# Nanobody recognition of a stress-response A/B barrel protein

The target was a stress-response A/B barrel domain-containing protein from the DPANN group of archaea, and the sequence used may represent only one domain of it.

Target sequence: MYIHIALFKWKQNVTTAQIKKTLQSIKKLKTKIKGVTSIYCGKNVHKMAKGFTHGAVIIAENKSALTSYRKHVDHIQIAETVIATTKDGLGFDFEDSQI

The binder was a nanobody (VHH), with this starting sequence: QVQLVESVGGLVQPGDSLRLSCAASGPGSSTYTMAWFRQVPGKEREFVSHISSLRNTKYADSVEGRFTISRDSAKRTVYLQMNTLAPEDTAAYYCAAAEPGKEFFSPNDPDDSWGQGTLVTVSS

The site combined a helical surface, including target residues His75 to Ala84, with strands carrying Phe8 and Lys87 to Gly91. Target Thr86 lay in the connecting loop. The nanobody met this surface through two of its antigen-binding loops, CDR2 and CDR3. Residues are numbered sequentially along each chain, without an antibody numbering scheme.

All structures, and all gains or losses in binding, were computed rather than measured. Each mutant carried one swap and was compared with the reference, the best design up to that point.

## The loops facing the helical surface

The swap Ser53→Asn, in CDR2, scored level with the starting design. Serine had only grazed target Glu80, and asparagine did no more, although nanobody Lys58 lost its packing against target Ile83. Exchanging one small polar side chain for another apparently offered the target nothing new.

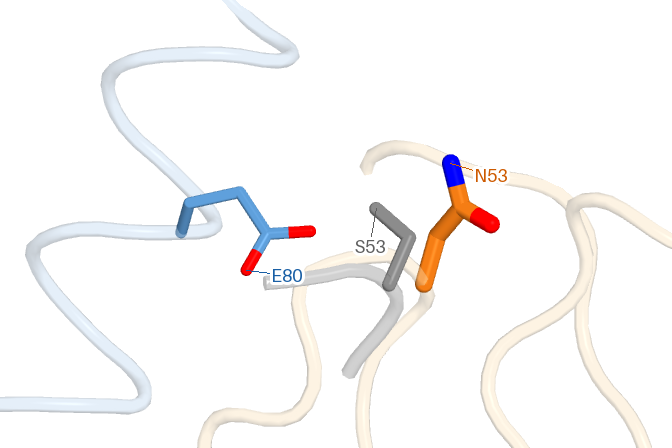
Ser53→Asn beside target Glu80, with the old side chain in gray, the new one in orange and the target in blue. These views use one predicted model apiece and draw its polar contacts as dashes; the text counts only contacts that most of the models share.

In CDR3, Gly101→Glu scored below the reference. The glycine had lain just within reach of target Arg70, His75, Ile76 and Ala79, whereas the mutant could not be placed reliably on the target. Glycine occupies little room and permits unusual backbone angles, and the loop may have needed either property.

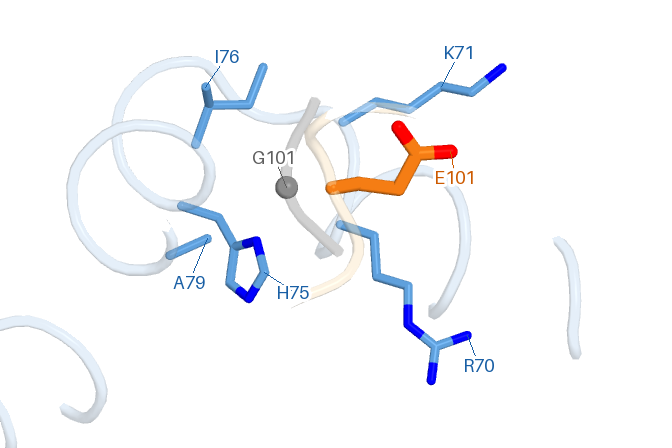
Gly101→Glu with target Arg70, Lys71, His75, Ile76 and Ala79.

The CDR2 mutant Ser52→Lys also scored below the reference. Serine had formed a hydrogen bond with target Glu80, and with lysine no dependable model of the complex emerged. A positive charge might seem suited to a nearby carboxylate, but the long side chain probably did not fit where the short serine had.

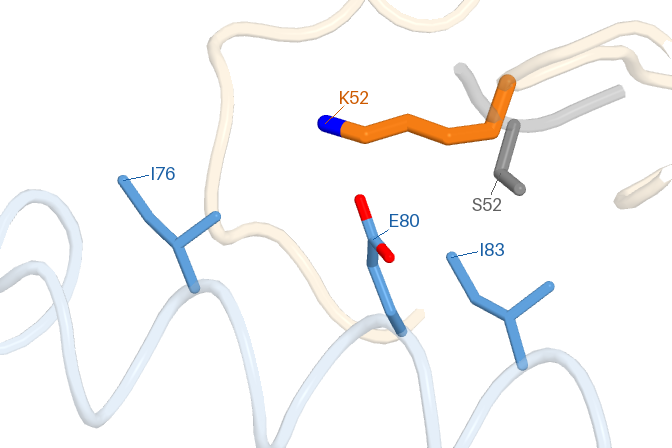
Ser52→Lys with target Ile76, Glu80 and Ile83.

## The strands and the rim of the site

Phe104→Tyr, in CDR3, gave a mutant that scored below the reference. Phenylalanine had rested against target Phe8, Val82, Gly89 and Leu90, a largely nonpolar patch between helix and strands. The mutant's binding geometry was uncertain. Tyrosine differs only by a hydroxyl at the ring tip, which may have lacked either room or a hydrogen-bonding partner.

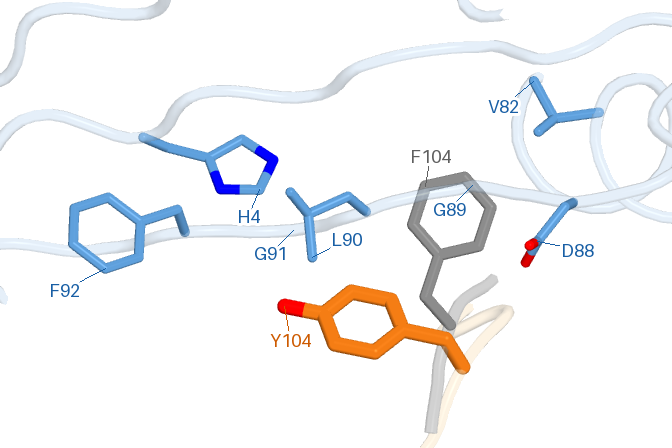
Phe104→Tyr laid onto the reference pose, near target Val82 and Asp88 to Phe92.

At the same position, Phe104→Glu likewise scored below the reference. The swap removed the ring from the nonpolar patch, and no convincing arrangement of the two proteins was found. A carboxylate is costly to strip of water, and this surface presumably offered little in return.

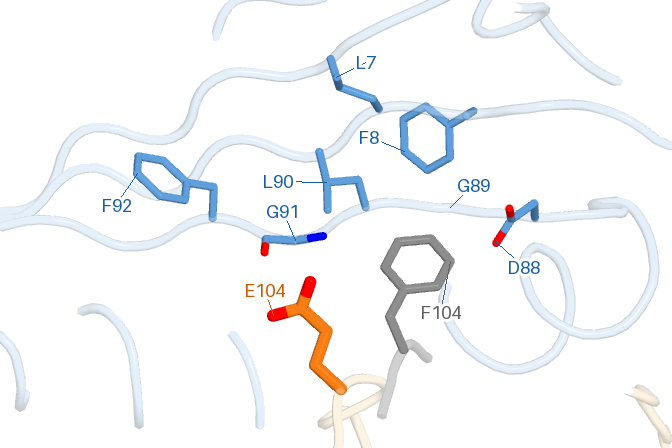
Phe104→Glu laid onto the reference pose, near target Leu7, Phe8 and Asp88 to Phe92.

Farther along CDR3, Asp111→Tyr scored about the same as the reference. Aspartate had made only glancing contact with target Lys63, and tyrosine found no consistent partner. The position seemed too peripheral for its charge or size to matter much.

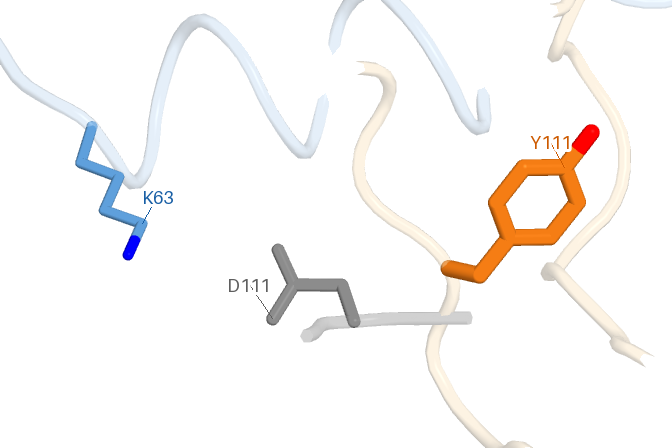
Asp111→Tyr with target Lys63.

With Leu54→Phe in CDR2, the nanobody scored below the reference. Leucine had leaned against target Glu80, while the mutant had no well-defined position on the target. The broader, more rigid ring may have crowded this part of the helix. The starting design was still the reference.

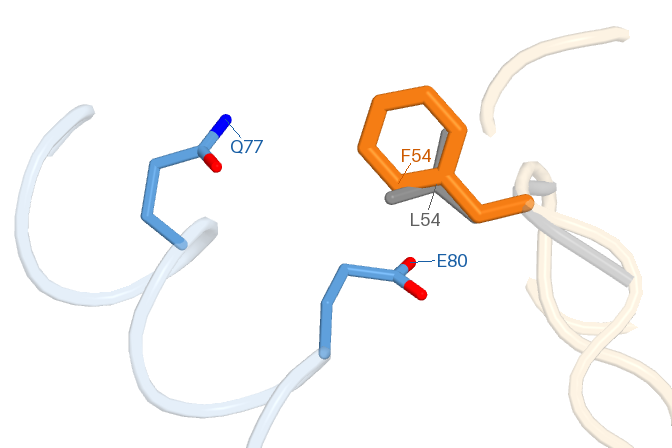
Leu54→Phe laid onto the reference pose, beside target Gln77 and Glu80.

## The connecting loop and the helix–strand junction

The CDR2 swap Lys58→Arg scored above the reference and was carried forward. Lysine had packed against target Ile83 and Thr86 and hydrogen-bonded to the latter. Arginine bonded to both the side chain and the backbone of Thr86, and its packing shifted to target Lys87. Its flat guanidinium group can donate hydrogen bonds in several directions, which probably suited the oxygen atoms of this loop.

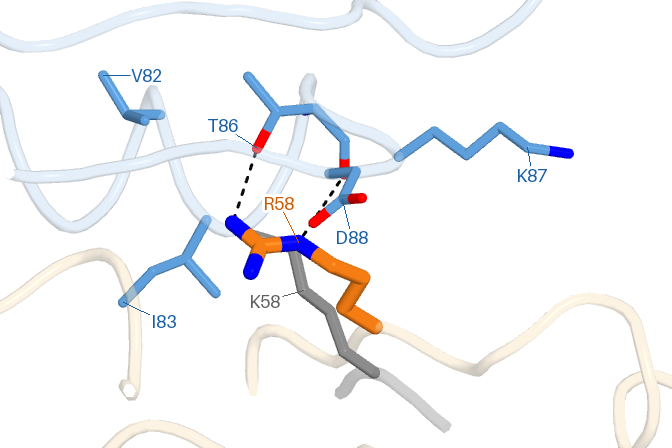
Lys58→Arg with target Ile83, Thr86, Lys87 and Asp88.

Added to that design, Glu103→Phe in CDR3 scored above it and gave a new reference. Glutamate had lain against target Ala79 and Val82. Phenylalanine kept these neighbours and also reached target Phe8, Ile26, His75 and Ile78. The surroundings were mostly hydrophobic, so the likely benefit came from covering them with a ring while removing a poorly matched charge.

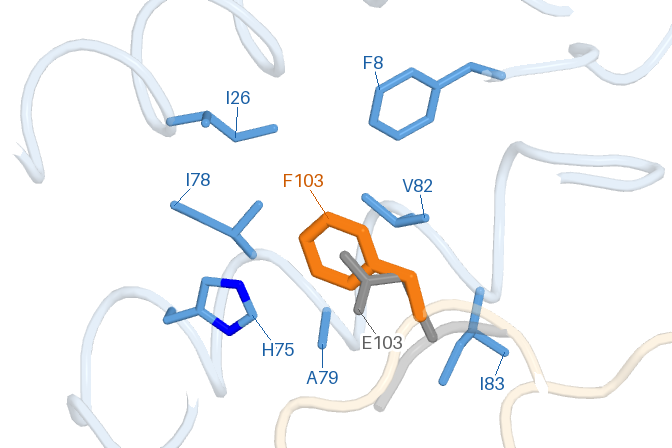
Glu103→Phe among target Phe8, Ile26, His75, Ile78, Ala79 and Val82.

Next door, Phe104→Ile scored far below the reference. The ring had by then been touching target Phe8, Val82, Asp88, Gly89 and Leu90. Of these, isoleucine retained only Gly89 and Leu90, while picking up Ala6 and Gly91. Nanobody Arg58 gained packing against target Asp88 but lost its bond to the Thr86 backbone, and nanobody Phe103 exchanged target Ile78 for Ile83. Hydrophobicity alone appeared insufficient, as the branched side chain no longer spanned helix and strands.

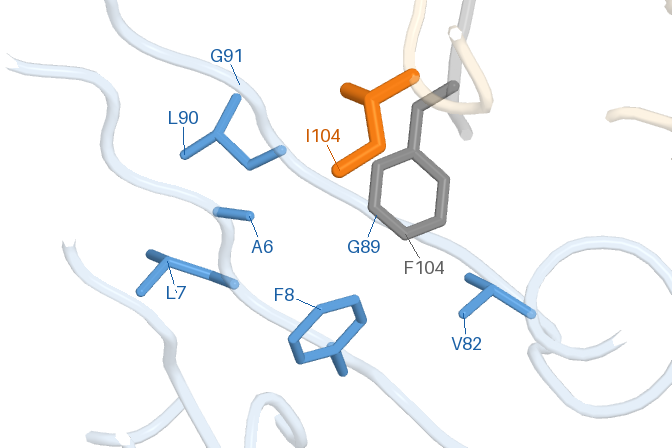
Phe104→Ile with target Ala6, Phe8, Val82 and Gly89 to Gly91.

Phe104→Val, too, scored far below the reference. Valine touched only target Gly89 and Leu90, giving up Phe8, Val82 and Asp88, and nanobody Phe103 again traded target Ile78 for Ile83. Taken together, the aliphatic mutants suggested that this patch required the reach and flat face of an aromatic ring.

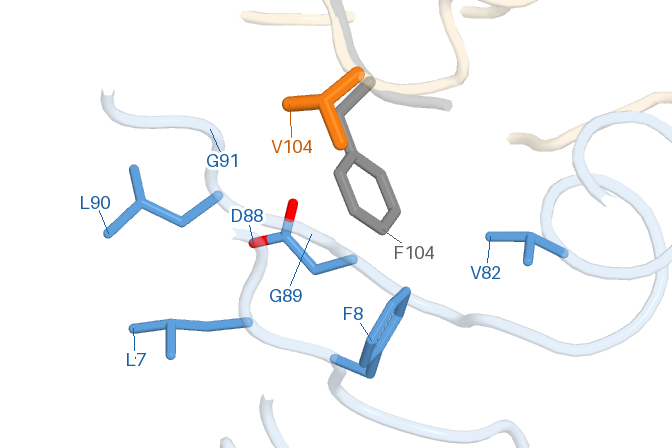
Phe104→Val with target Phe8, Val82 and Asp88 to Gly91.

## From target Glu80 to the adjoining strand

Back in CDR2, Leu54→Gly scored on a par with the reference and was not retained. Leucine's packing against target Glu80 gave way to a hydrogen bond from the glycine backbone to the same residue, and one may have offset the other. The position evidently tolerated losing its side chain better than it had tolerated phenylalanine.

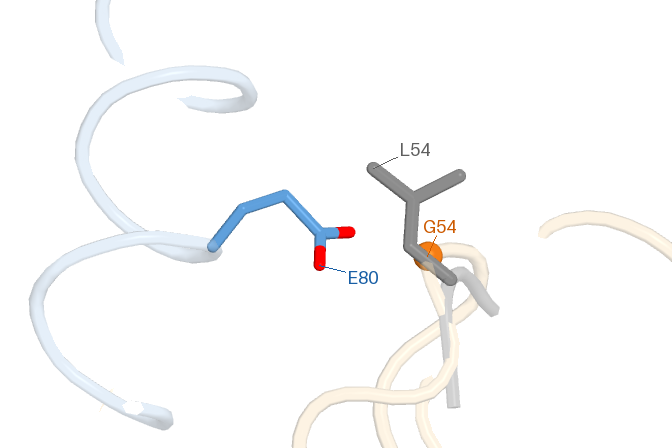
Leu54→Gly beside target Glu80.

The mutant Arg58→Leu scored below the reference. Leucine preserved the packing against target Lys87, but its hydrocarbon side chain could not reproduce arginine's hydrogen bonds to Thr86. This supported the inference that polar contacts were part of arginine's advantage.

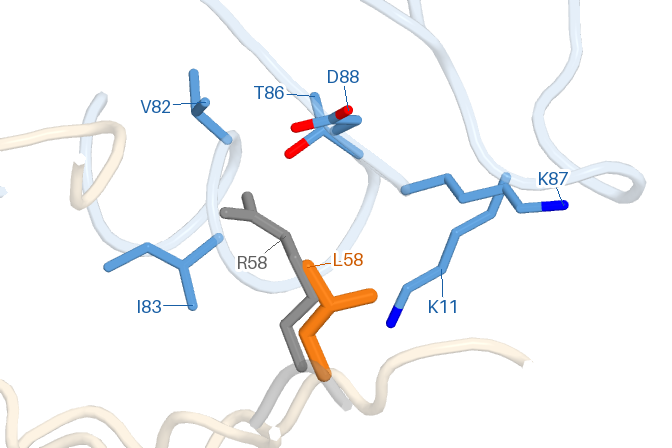
Arg58→Leu with target Lys11, Ile83, Thr86, Lys87 and Asp88.

In CDR3, Phe104→Trp scored above the reference and was adopted. Tryptophan kept all of phenylalanine's partners, extended to target Ala6 and Leu7, and formed a hydrogen bond with target Thr86. Nanobody Arg58 released Thr86, bonding instead to the backbone of target Lys87 and forming a salt bridge with target Asp88. The indole plausibly supplied a wider nonpolar face together with a donor that, unlike the tyrosine hydroxyl, was well placed. Tyrosine had, however, been tried in an earlier background.

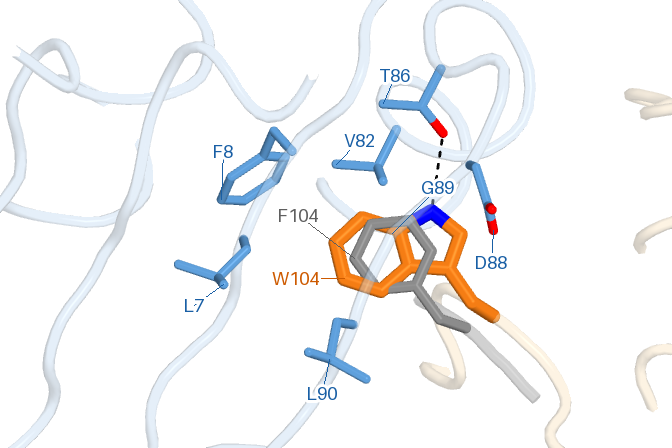
Phe104→Trp with target Leu7, Phe8, Val82, Thr86 and Asp88 to Leu90.

Ser53→Leu, in CDR2, scored above the tryptophan-bearing design and became the reference. Where serine had scarcely reached target Glu80, the leucine backbone hydrogen-bonded to it, as did the backbone of nanobody Leu54. The backbone of nanobody Gly101 gained a bond to target His75, and packing against target Ile83 passed from nanobody Asn56 to Ser52. These contacts did not explain why leucine helped when asparagine had not. It may have acted indirectly, by favoring a slightly different loop conformation.

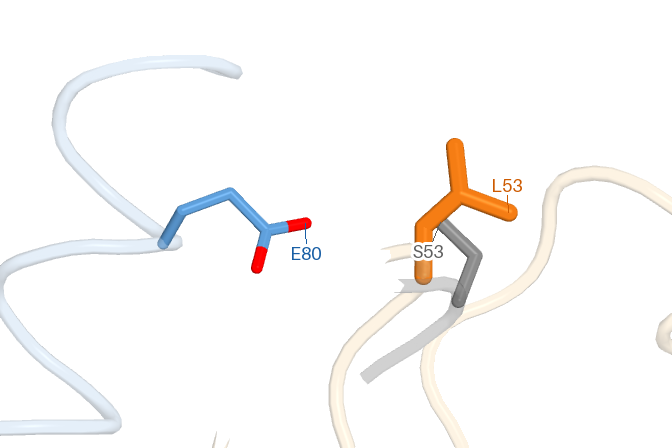
Ser53→Leu beside target Glu80.

The neighbouring swap Ser52→Tyr scored far below the reference. Serine had hydrogen-bonded to target Glu80 and touched Ile83. Tyrosine spread across target Ile76, Ala79, Glu80 and Ile83, but its hydrogen bond went to the Ile76 backbone. Backbone bonds from nanobody Leu54 to target Glu80 and from nanobody Thr57 to target Lys11 disappeared, and nanobody Asn56 shifted its packing from target Ala84 to Glu80. As suspected for lysine, extra bulk probably displaced CDR2, at a cost that the added packing did not repay.

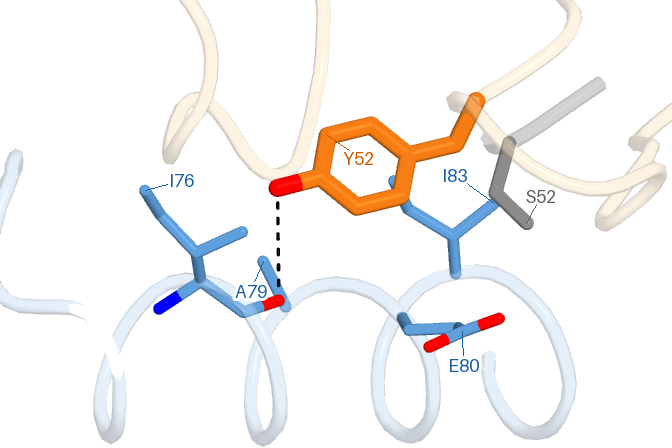
Ser52→Tyr with target Ile76, Ala79, Glu80 and Ile83.

## The interface as a whole

The best design combined Ser53→Leu, Lys58→Arg, Glu103→Phe and Phe104→Trp. It scored far above the starting nanobody, and its interface was predicted with confidence.

Final sequence: QVQLVESVGGLVQPGDSLRLSCAASGPGSSTYTMAWFRQVPGKEREFVSHISLLRNTRYADSVEGRFTISRDSAKRTVYLQMNTLAPEDTAAYYCAAAEPGKFWFSPNDPDDSWGQGTLVTVSS

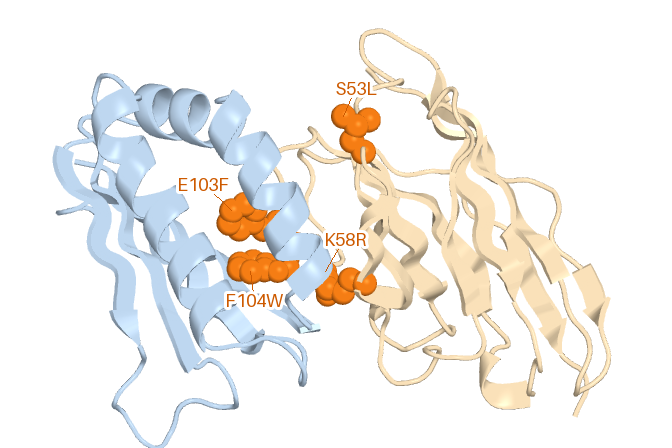
The final complex, with the target in pale blue, the nanobody in pale orange and the side chains that differ from the start as orange spheres.

The predictions favored adjacent aromatic residues in CDR3, covering the nonpolar junction of the target's helix and strands. Nanobody Phe103 served mainly the helical side, while Trp104 reached across the strands and bonded to target Thr86. Smaller branched side chains were strongly disfavored at position 104, and glutamate and tyrosine also fared worse than phenylalanine.

In CDR2, the predictions favored a close hydrogen-bonding fit around target Glu80, supplied by nanobody Ser52, Asn56 and the backbones of Leu53 and Leu54. Leucine was preferred at position 53, and arginine, a long hydrogen-bond donor, at position 58, where it finally engaged the backbone of target Lys87. For predicted binding, the changes to avoid were bulky replacements for Ser52, a phenyl ring at position 54, a purely nonpolar side chain at position 58 and, in CDR3, glutamate in place of the compact Gly101.